Student: The target is a bacterial hemerythrin-like domain-containing protein: MAIVAWNEAFVTGVVTIDQQHRQLFDILNRLHDKSLNAHSDRTDLQASLDRLDQYARFHFTEEERLMEAGRYPDLELHRQSHERFRQKLAELKQLAEEGDLREAFAASLSFLLEFLVRHVQQEDRLYVPWVGRG

The starting nanobody, with both chains numbered sequentially, is: QVQLVESGGGLVQPGRSLRLSCAASGYTKEILENAWYRQAPGKQRELVASIIINGGTYYADSVKGRFTISRDNGKNTVYLQMNSLKPEDTAVYYCNVNLGGYWGQGTQVTVSS

Predicted starting complex, target first:
């Protein structure tokens, strides 16, 4: 039950998006627990990255739908951020299959932390005033 | 090149306090998160406390209300104030940055009557 700190700075006020962001924190915290467990193996990491990939695709689709409906002017820049996430995640999946397991855990954790701090907390707040305008 | 140096450990009686410090040098990426972990003999390393650059904090249930994590961004230093220490807090304490793979040598905390 280790938790990397969810706090009010991550709350957007858009209920469905906040619920989805909390799920991304759950994925991070579970991955973190696995990284500290000496019995965790390559399959554990691969499953975590697959879950992250599936959930992130769902989440990005929902965000882009809200941004488009609200006519958020920087939608394309935001889509580019989502594409960079997907590209990096593909690299991490390859590292998880072919590389050093502990390095792959550490790289995955650091990447997801950066995503939550930069994208979720900072970038996602920019479109919130536009939600529901359209 | 990257160095994480923990200090402030020692032998103390139950109920006393210690303050741990961690200095990071040679780290070129922005530090988004600092954490303290501990490892007792024969046990797995566990997360004790963490702090995110936006101010959010986490504490393991076993230390909530007794331990406080803080950071001094101007000095690139993180602290763990440990109050009301118990024998079960005995462990080597490690700091870490950005959930990464860099670990210091740790600092021993021993709580014994």
């Amino acid at each position: 039950m280790a938790i990397v700190a969810w706090n009010e700075a991550f709350v957007t006020g858009v209920v469905t998006i906040d619920q989805q962001h909390r799920q991304l924190f759950d994925i991070l915290n579970r991955l973190h627990d696995k990284s500290l467990n000496a019995h965790s193996d390559r399959t554990d990491l691969q499953a975590s990255l697959d879950r992250l990939d599936q959930y992130a695709r769902f989440h990005f689709t929902e965000e882009e739908r809200l941004m488009e409906a609200g006519r958020y002017p920087d939608l394309e820049l935001h889509r580019q951020s989502h594409e960079r996430f997907r590209q990096k995640l593909a690299e991490l999946k390859q590292l998880a299959e072919e590389g050093d397991l502990r390095e792959a855990f550490a790289a995955s954790l650091s990447f997801l932390l950066e995503f939550l701090v930069r994208h979720v907390q900072q970038e996602d707040r920019l479109y919130v005033p536009w939600v529901g305008r359209g | 090149q990257v160095q994480l140096v923990e200090s402030g450990g020692g032998l103390v009686q139950p109920g006393r306090s210690l303050r741990l410090s961690c200095a990071a040098s040679g780290y070129t990426k922005e530090i988004l998160e600092n954490a303290w972990y501990r490892q007792a003999p024969g046990k797995q390393r566990e997360l004790v406390a963490s702090i995110i650059i936006n101010g959010g904090t986490y504490y393991a249930d076993s230390v909530k209300g007794r331990f406080t994590i803080s950071r001094d961004n101007g000095k690139n230093t993180v602290y763990l104030q440990m109050n009301s220490l118990k024998p079960e807090d005995t462990a080597v304490y490690y700091c870490n940055v950005n959930l990464g793979g860099y670990w210091g040598q740790g600092t021993q905390v021993t709580v014994s009557s």

Where does it sit?

Tutor: Against a helical face that includes the target's H32 and L109 to R118, and on the target's N-terminal stretch. Every structure and binding effect here is computed, not measured. Each trial is compared with the parent, the best design so far.

Student: I'm tempted to drop G56I/L99Y from the panel. Would that mean missing a better binder?

Tutor: No, predicted binding falls sharply. In the parent, CDR2's G56 grazes the target's N7, and CDR3's L99 rests against the target's L109 and L113. The variant has no reliable pose, so its contacts are unknown. Either larger side chain might crowd the interface.

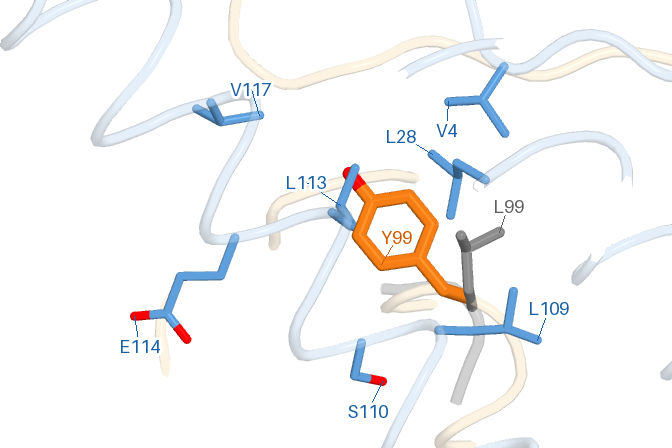
L99Y is overlaid on the parent's pose near the target's L109 and L113, with the old side chain gray, the new one orange and target residues blue. Throughout, dashed lines are the polar contacts of just the one model drawn; the text goes by what most predictions agree on, which may be fewer bonds.

Student: Is binding preserved with E30D/N54Q?

Tutor: No, it's predicted to be far weaker. CDR1's E30 forms a salt bridge with the target's R118, and CDR2's N54 touches the target's A9. The changes keep the chemistry but alter the reach. Again the nanobody cannot be placed with confidence, and neither change can be singled out.

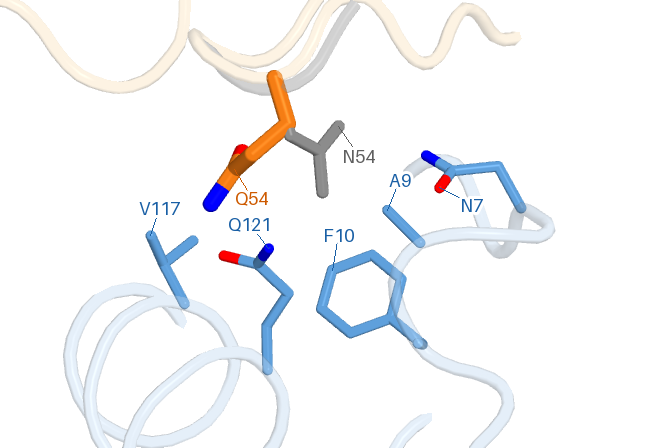
N54Q is overlaid on the parent's pose near the target's N7, A9 and F10.

Student: Is G101F harmful or helpful?

Tutor: Very harmful in this parent, the prediction suggests. CDR3's G101 only brushes the target's A106. Phenylalanine adds bulk and restricts the backbone, but without a dependable pose the cause stays unclear.

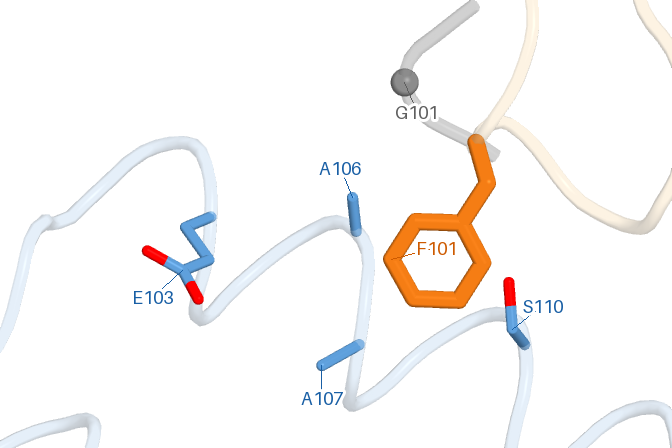
G101F is overlaid on the parent's pose near the target's E103, A106 and S110.

Student: Would skipping Y58M mean missing a better binder?

Tutor: Yes, keep it; predicted binding is far better, and it becomes the parent. In CDR2, tyrosine lies against the target's A2, whereas methionine reaches A5. The binder's Q44 also gains a hydrogen bond to the target's A38 backbone, and the binder's A60 meets the target's M1. Perhaps a slimmer, flexible side chain lets the whole nanobody settle better.

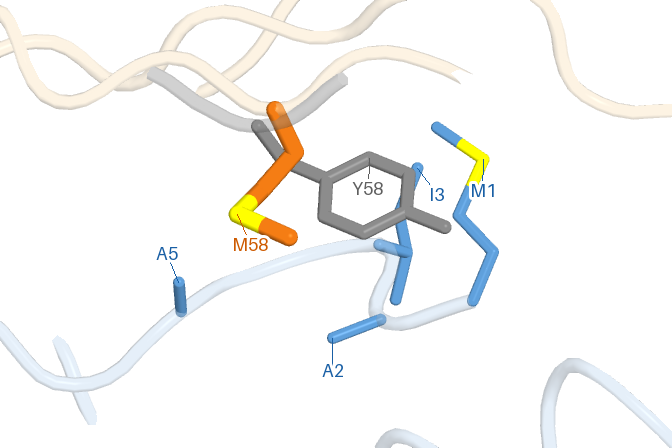
Y58M is shown with the target's M1, A2, I3 and A5.

Student: Does binding hold up with L99F/G101F?

Tutor: No, it's predicted to decline. F99 keeps leucine's contacts with the target's I3, L109 and L113 and adds H32 and S110, while F101 reaches the target's R102. But the binder's Q44 loses its hydrogen bond, and its N54 and A60 lose their contacts. The rings may shift the nanobody, trading one set of contacts for another.

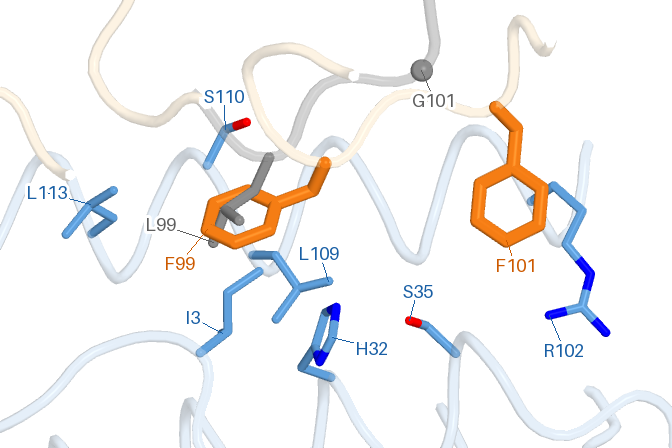
L99F and G101F are shown with target residues including I3, H32, R102 and L113.

Student: Does G100S/G101F hurt or help?

Tutor: It helps, by the prediction, and is carried forward. S100, like the glycine, merely skims the target's A106, but F101 now lies across the target's R102, E103 and A106. The binder's A60 loses its contact with the target's M1.

A ring can cover alanine and the nonpolar stems of charged residues, which may explain the gain. Yet G101F fares badly alone in the starting design and alongside L99F, so context seems to matter, and serine's share is unresolved.

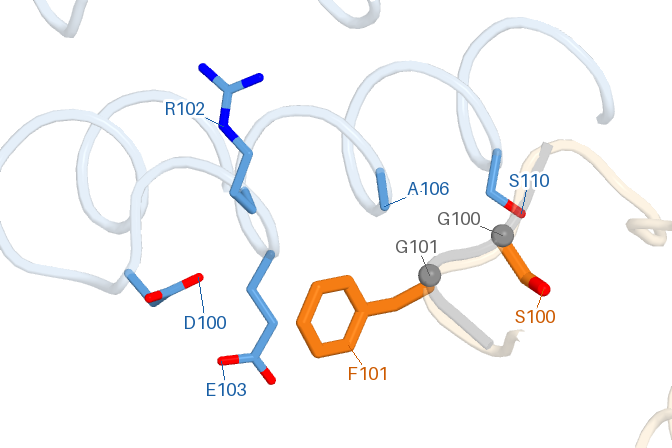
G100S and G101F are shown with target residues including R102, E103 and A106.

Student: Would I lose a better binder by leaving out E30W?

Tutor: No, drop it; computed binding is far worse. The salt bridge to the target's R118 disappears, and tryptophan finds no lasting partner. The binder's S50 also slips off the target's I3, while its N54 meets the target's Q121. The large ring may suit this polar spot poorly.

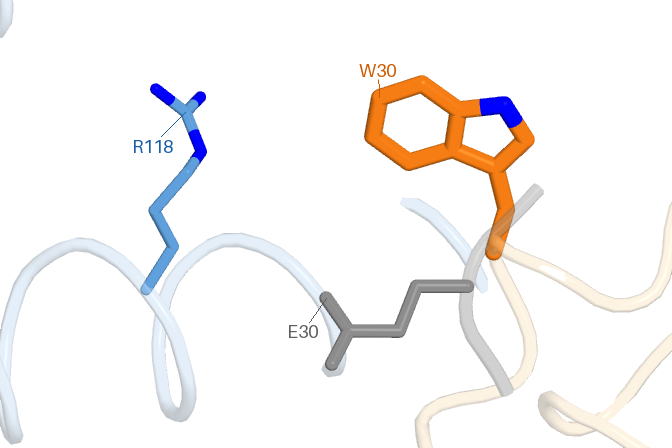
E30W is shown with the target's R118.

Student: Is binding maintained with I52W/G56R?

Tutor: No, a large loss is predicted. CDR2's I52 nestles against the target's V4 and F10; tryptophan keeps V4 but trades F10 for L113 and V117. R56 leans on the target's N7, which glycine hardly reaches. The binder's S50 and N54 lose their contacts with the target's I3 and A9. Added bulk may displace CDR2, though either change could be responsible.

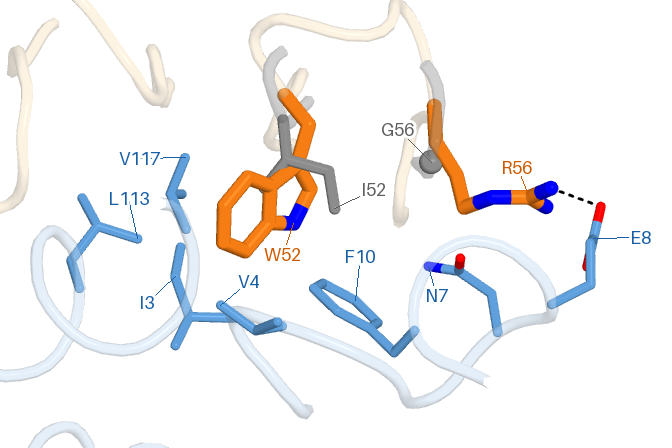
I52W and G56R are shown with target residues including V4, N7, F10 and L113.

Student: Is A35N a help or a hindrance?

Tutor: A major hindrance, as modelled. At this CDR1 position, both residues make only glancing contact with the target's I3. Elsewhere, the binder's Q44 hydrogen bond and its S50 contact with I3 vanish, while its N54 gains the target's Q121. The local contacts explain little; possibly a larger, polar group sits badly beside hydrophobic I3.

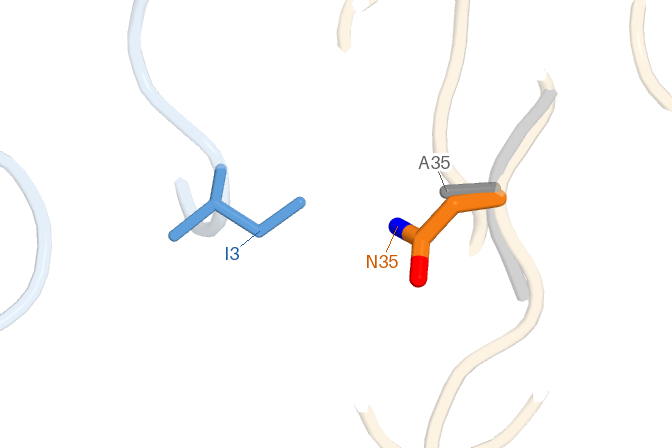
A35N is shown with the target's I3.

Student: If I set E33L aside, do I miss a better binder?

Tutor: Yes, it's predicted to bind better, so it becomes the parent. Both side chains at this CDR1 position touch the target's I3 and L113. Leucine probably suits those hydrophobic neighbors because it spares the cost of burying a charge. The binder's L32 also gains the target's L113, although its I52 loses the target's F10.

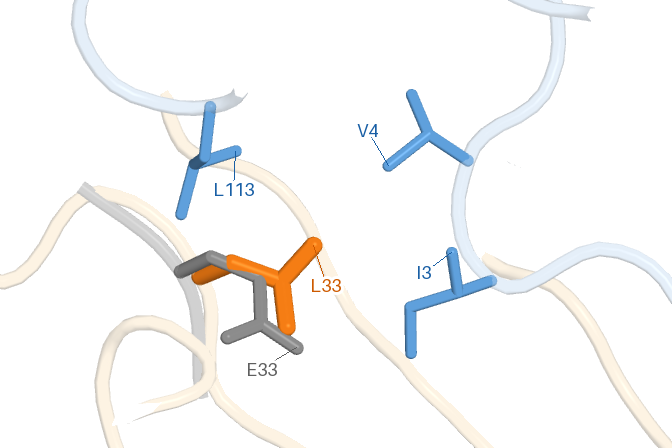
E33L is shown with the target's I3, V4 and L113.

Student: Does binding survive E30R/S100E?

Tutor: Yes, predicted binding is essentially preserved, and the parent stays. R30 gives up the salt bridge and just grazes the target's Q122. E100, like serine, only skims the target's A106 and S110, and the binder's N98 and L99 lose their backbone hydrogen bonds to S110. These polar links look dispensable here, unless the changes offset each other.

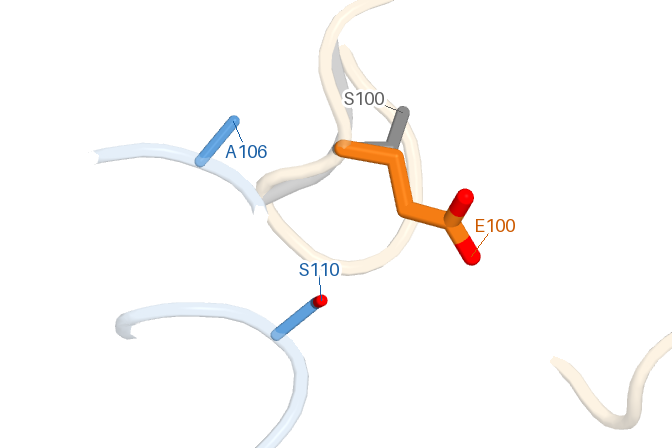
S100E is shown with the target's A106 and S110.

Student: Is I53L harmful or helpful?

Tutor: Neither, going by the prediction, so it isn't adopted. CDR2's I53 brushes the target's V117, and leucine makes no consistent contact. There is probably little to lose.

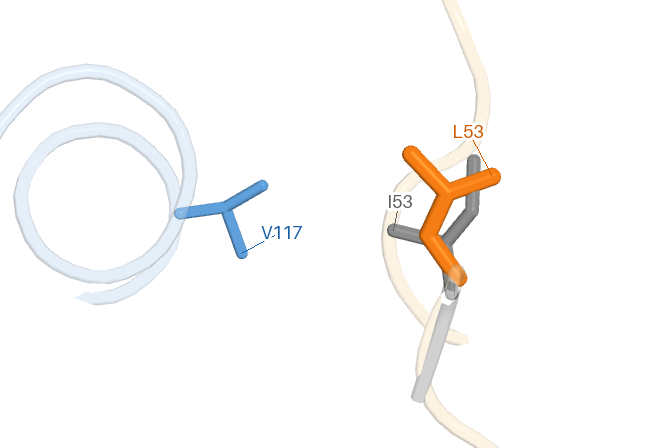
I53L is shown with the target's V117.

Student: Would dropping M58N cost me a better binder?

Tutor: No, it's expected to bind about the same, and methionine stays. Asparagine exchanges the contact with the target's A5 for one with M1 and a hydrogen bond to the A2 backbone. Since both appear to do better than tyrosine, modest size may matter more here than hydrophobicity.

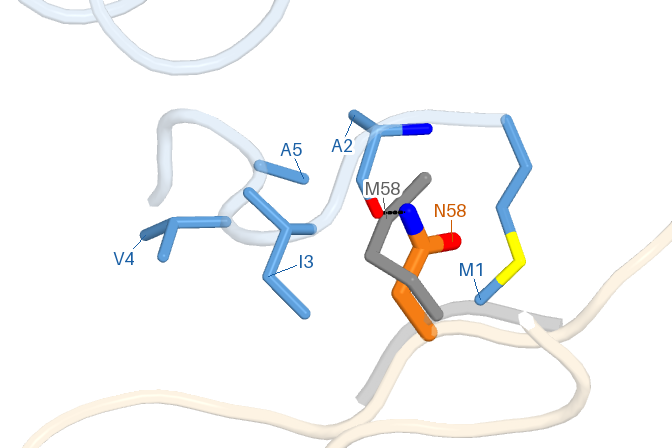
M58N is shown with the target's M1 through A5.

Student: Is binding retained with E30Q?

Tutor: Yes, essentially unchanged in the prediction, so the parent stands. The salt bridge to the target's R118 becomes a hydrogen bond. The charge therefore seems optional, and tryptophan's large loss more likely reflects its bulky ring.

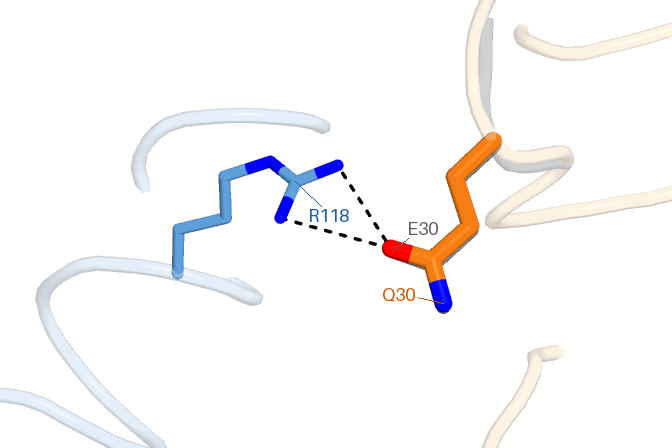
E30Q is shown with the target's R118.

Student: Does S50R do harm or good?

Tutor: Neither, as computed, and it isn't kept. In CDR2, arginine retains serine's hydrogen bond to the target's I3 backbone and also rests against I3, but the binder's I52 loses the target's V4. Gain and loss may cancel.

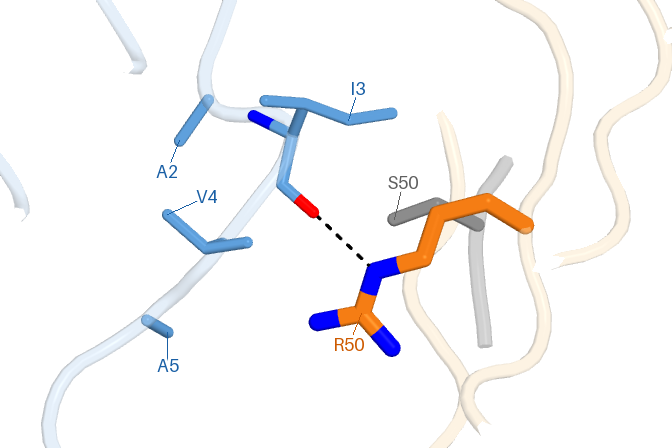
S50R is shown with the target's A2 through A5.

Student: Which design is best overall?

Tutor: The one with E33L/Y58M/G100S/G101F, whose interface is confidently modelled and whose predicted binding far exceeds the start's: QVQLVESGGGLVQPGRSLRLSCAASGYTKEILLNAWYRQAPGKQRELVASIIINGGTMYADSVKGRFTISRDNGKNTVYLQMNSLKPEDTAVYYCNVNLSFYWGQGTQVTVSS

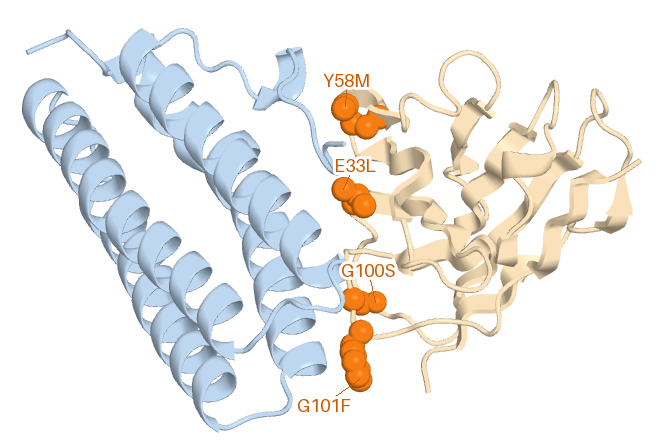
The final complex has the target pale blue, the binder pale orange and side chains that differ from the start as orange spheres.

Student: So what does this target want from a binder?

Tutor: The predictions favor moderately sized hydrophobic side chains against the target's I3, V4, L109, L113 and V117, supplied by the binder's L32, L33, I52 and L99. The binder's framework residues Y37, Q44 and L47 cover the target's H32 to A38 region, though none is varied here.

They also favor methionine or asparagine at binder position 58 and, in the company of S100 and M58, phenylalanine at 101 over the target's R102, E103 and A106. Position 30 accepts glutamate or glutamine facing the target's R118, and positions 50 and 53 tolerate the substitutions tried.

They disfavor a charge at 33, asparagine in place of the small A35, tryptophan at 30 and tyrosine at 58. Aromatics at 52 or 99, larger residues at 56 and E30D/N54Q also look risky, though that evidence comes only from paired changes.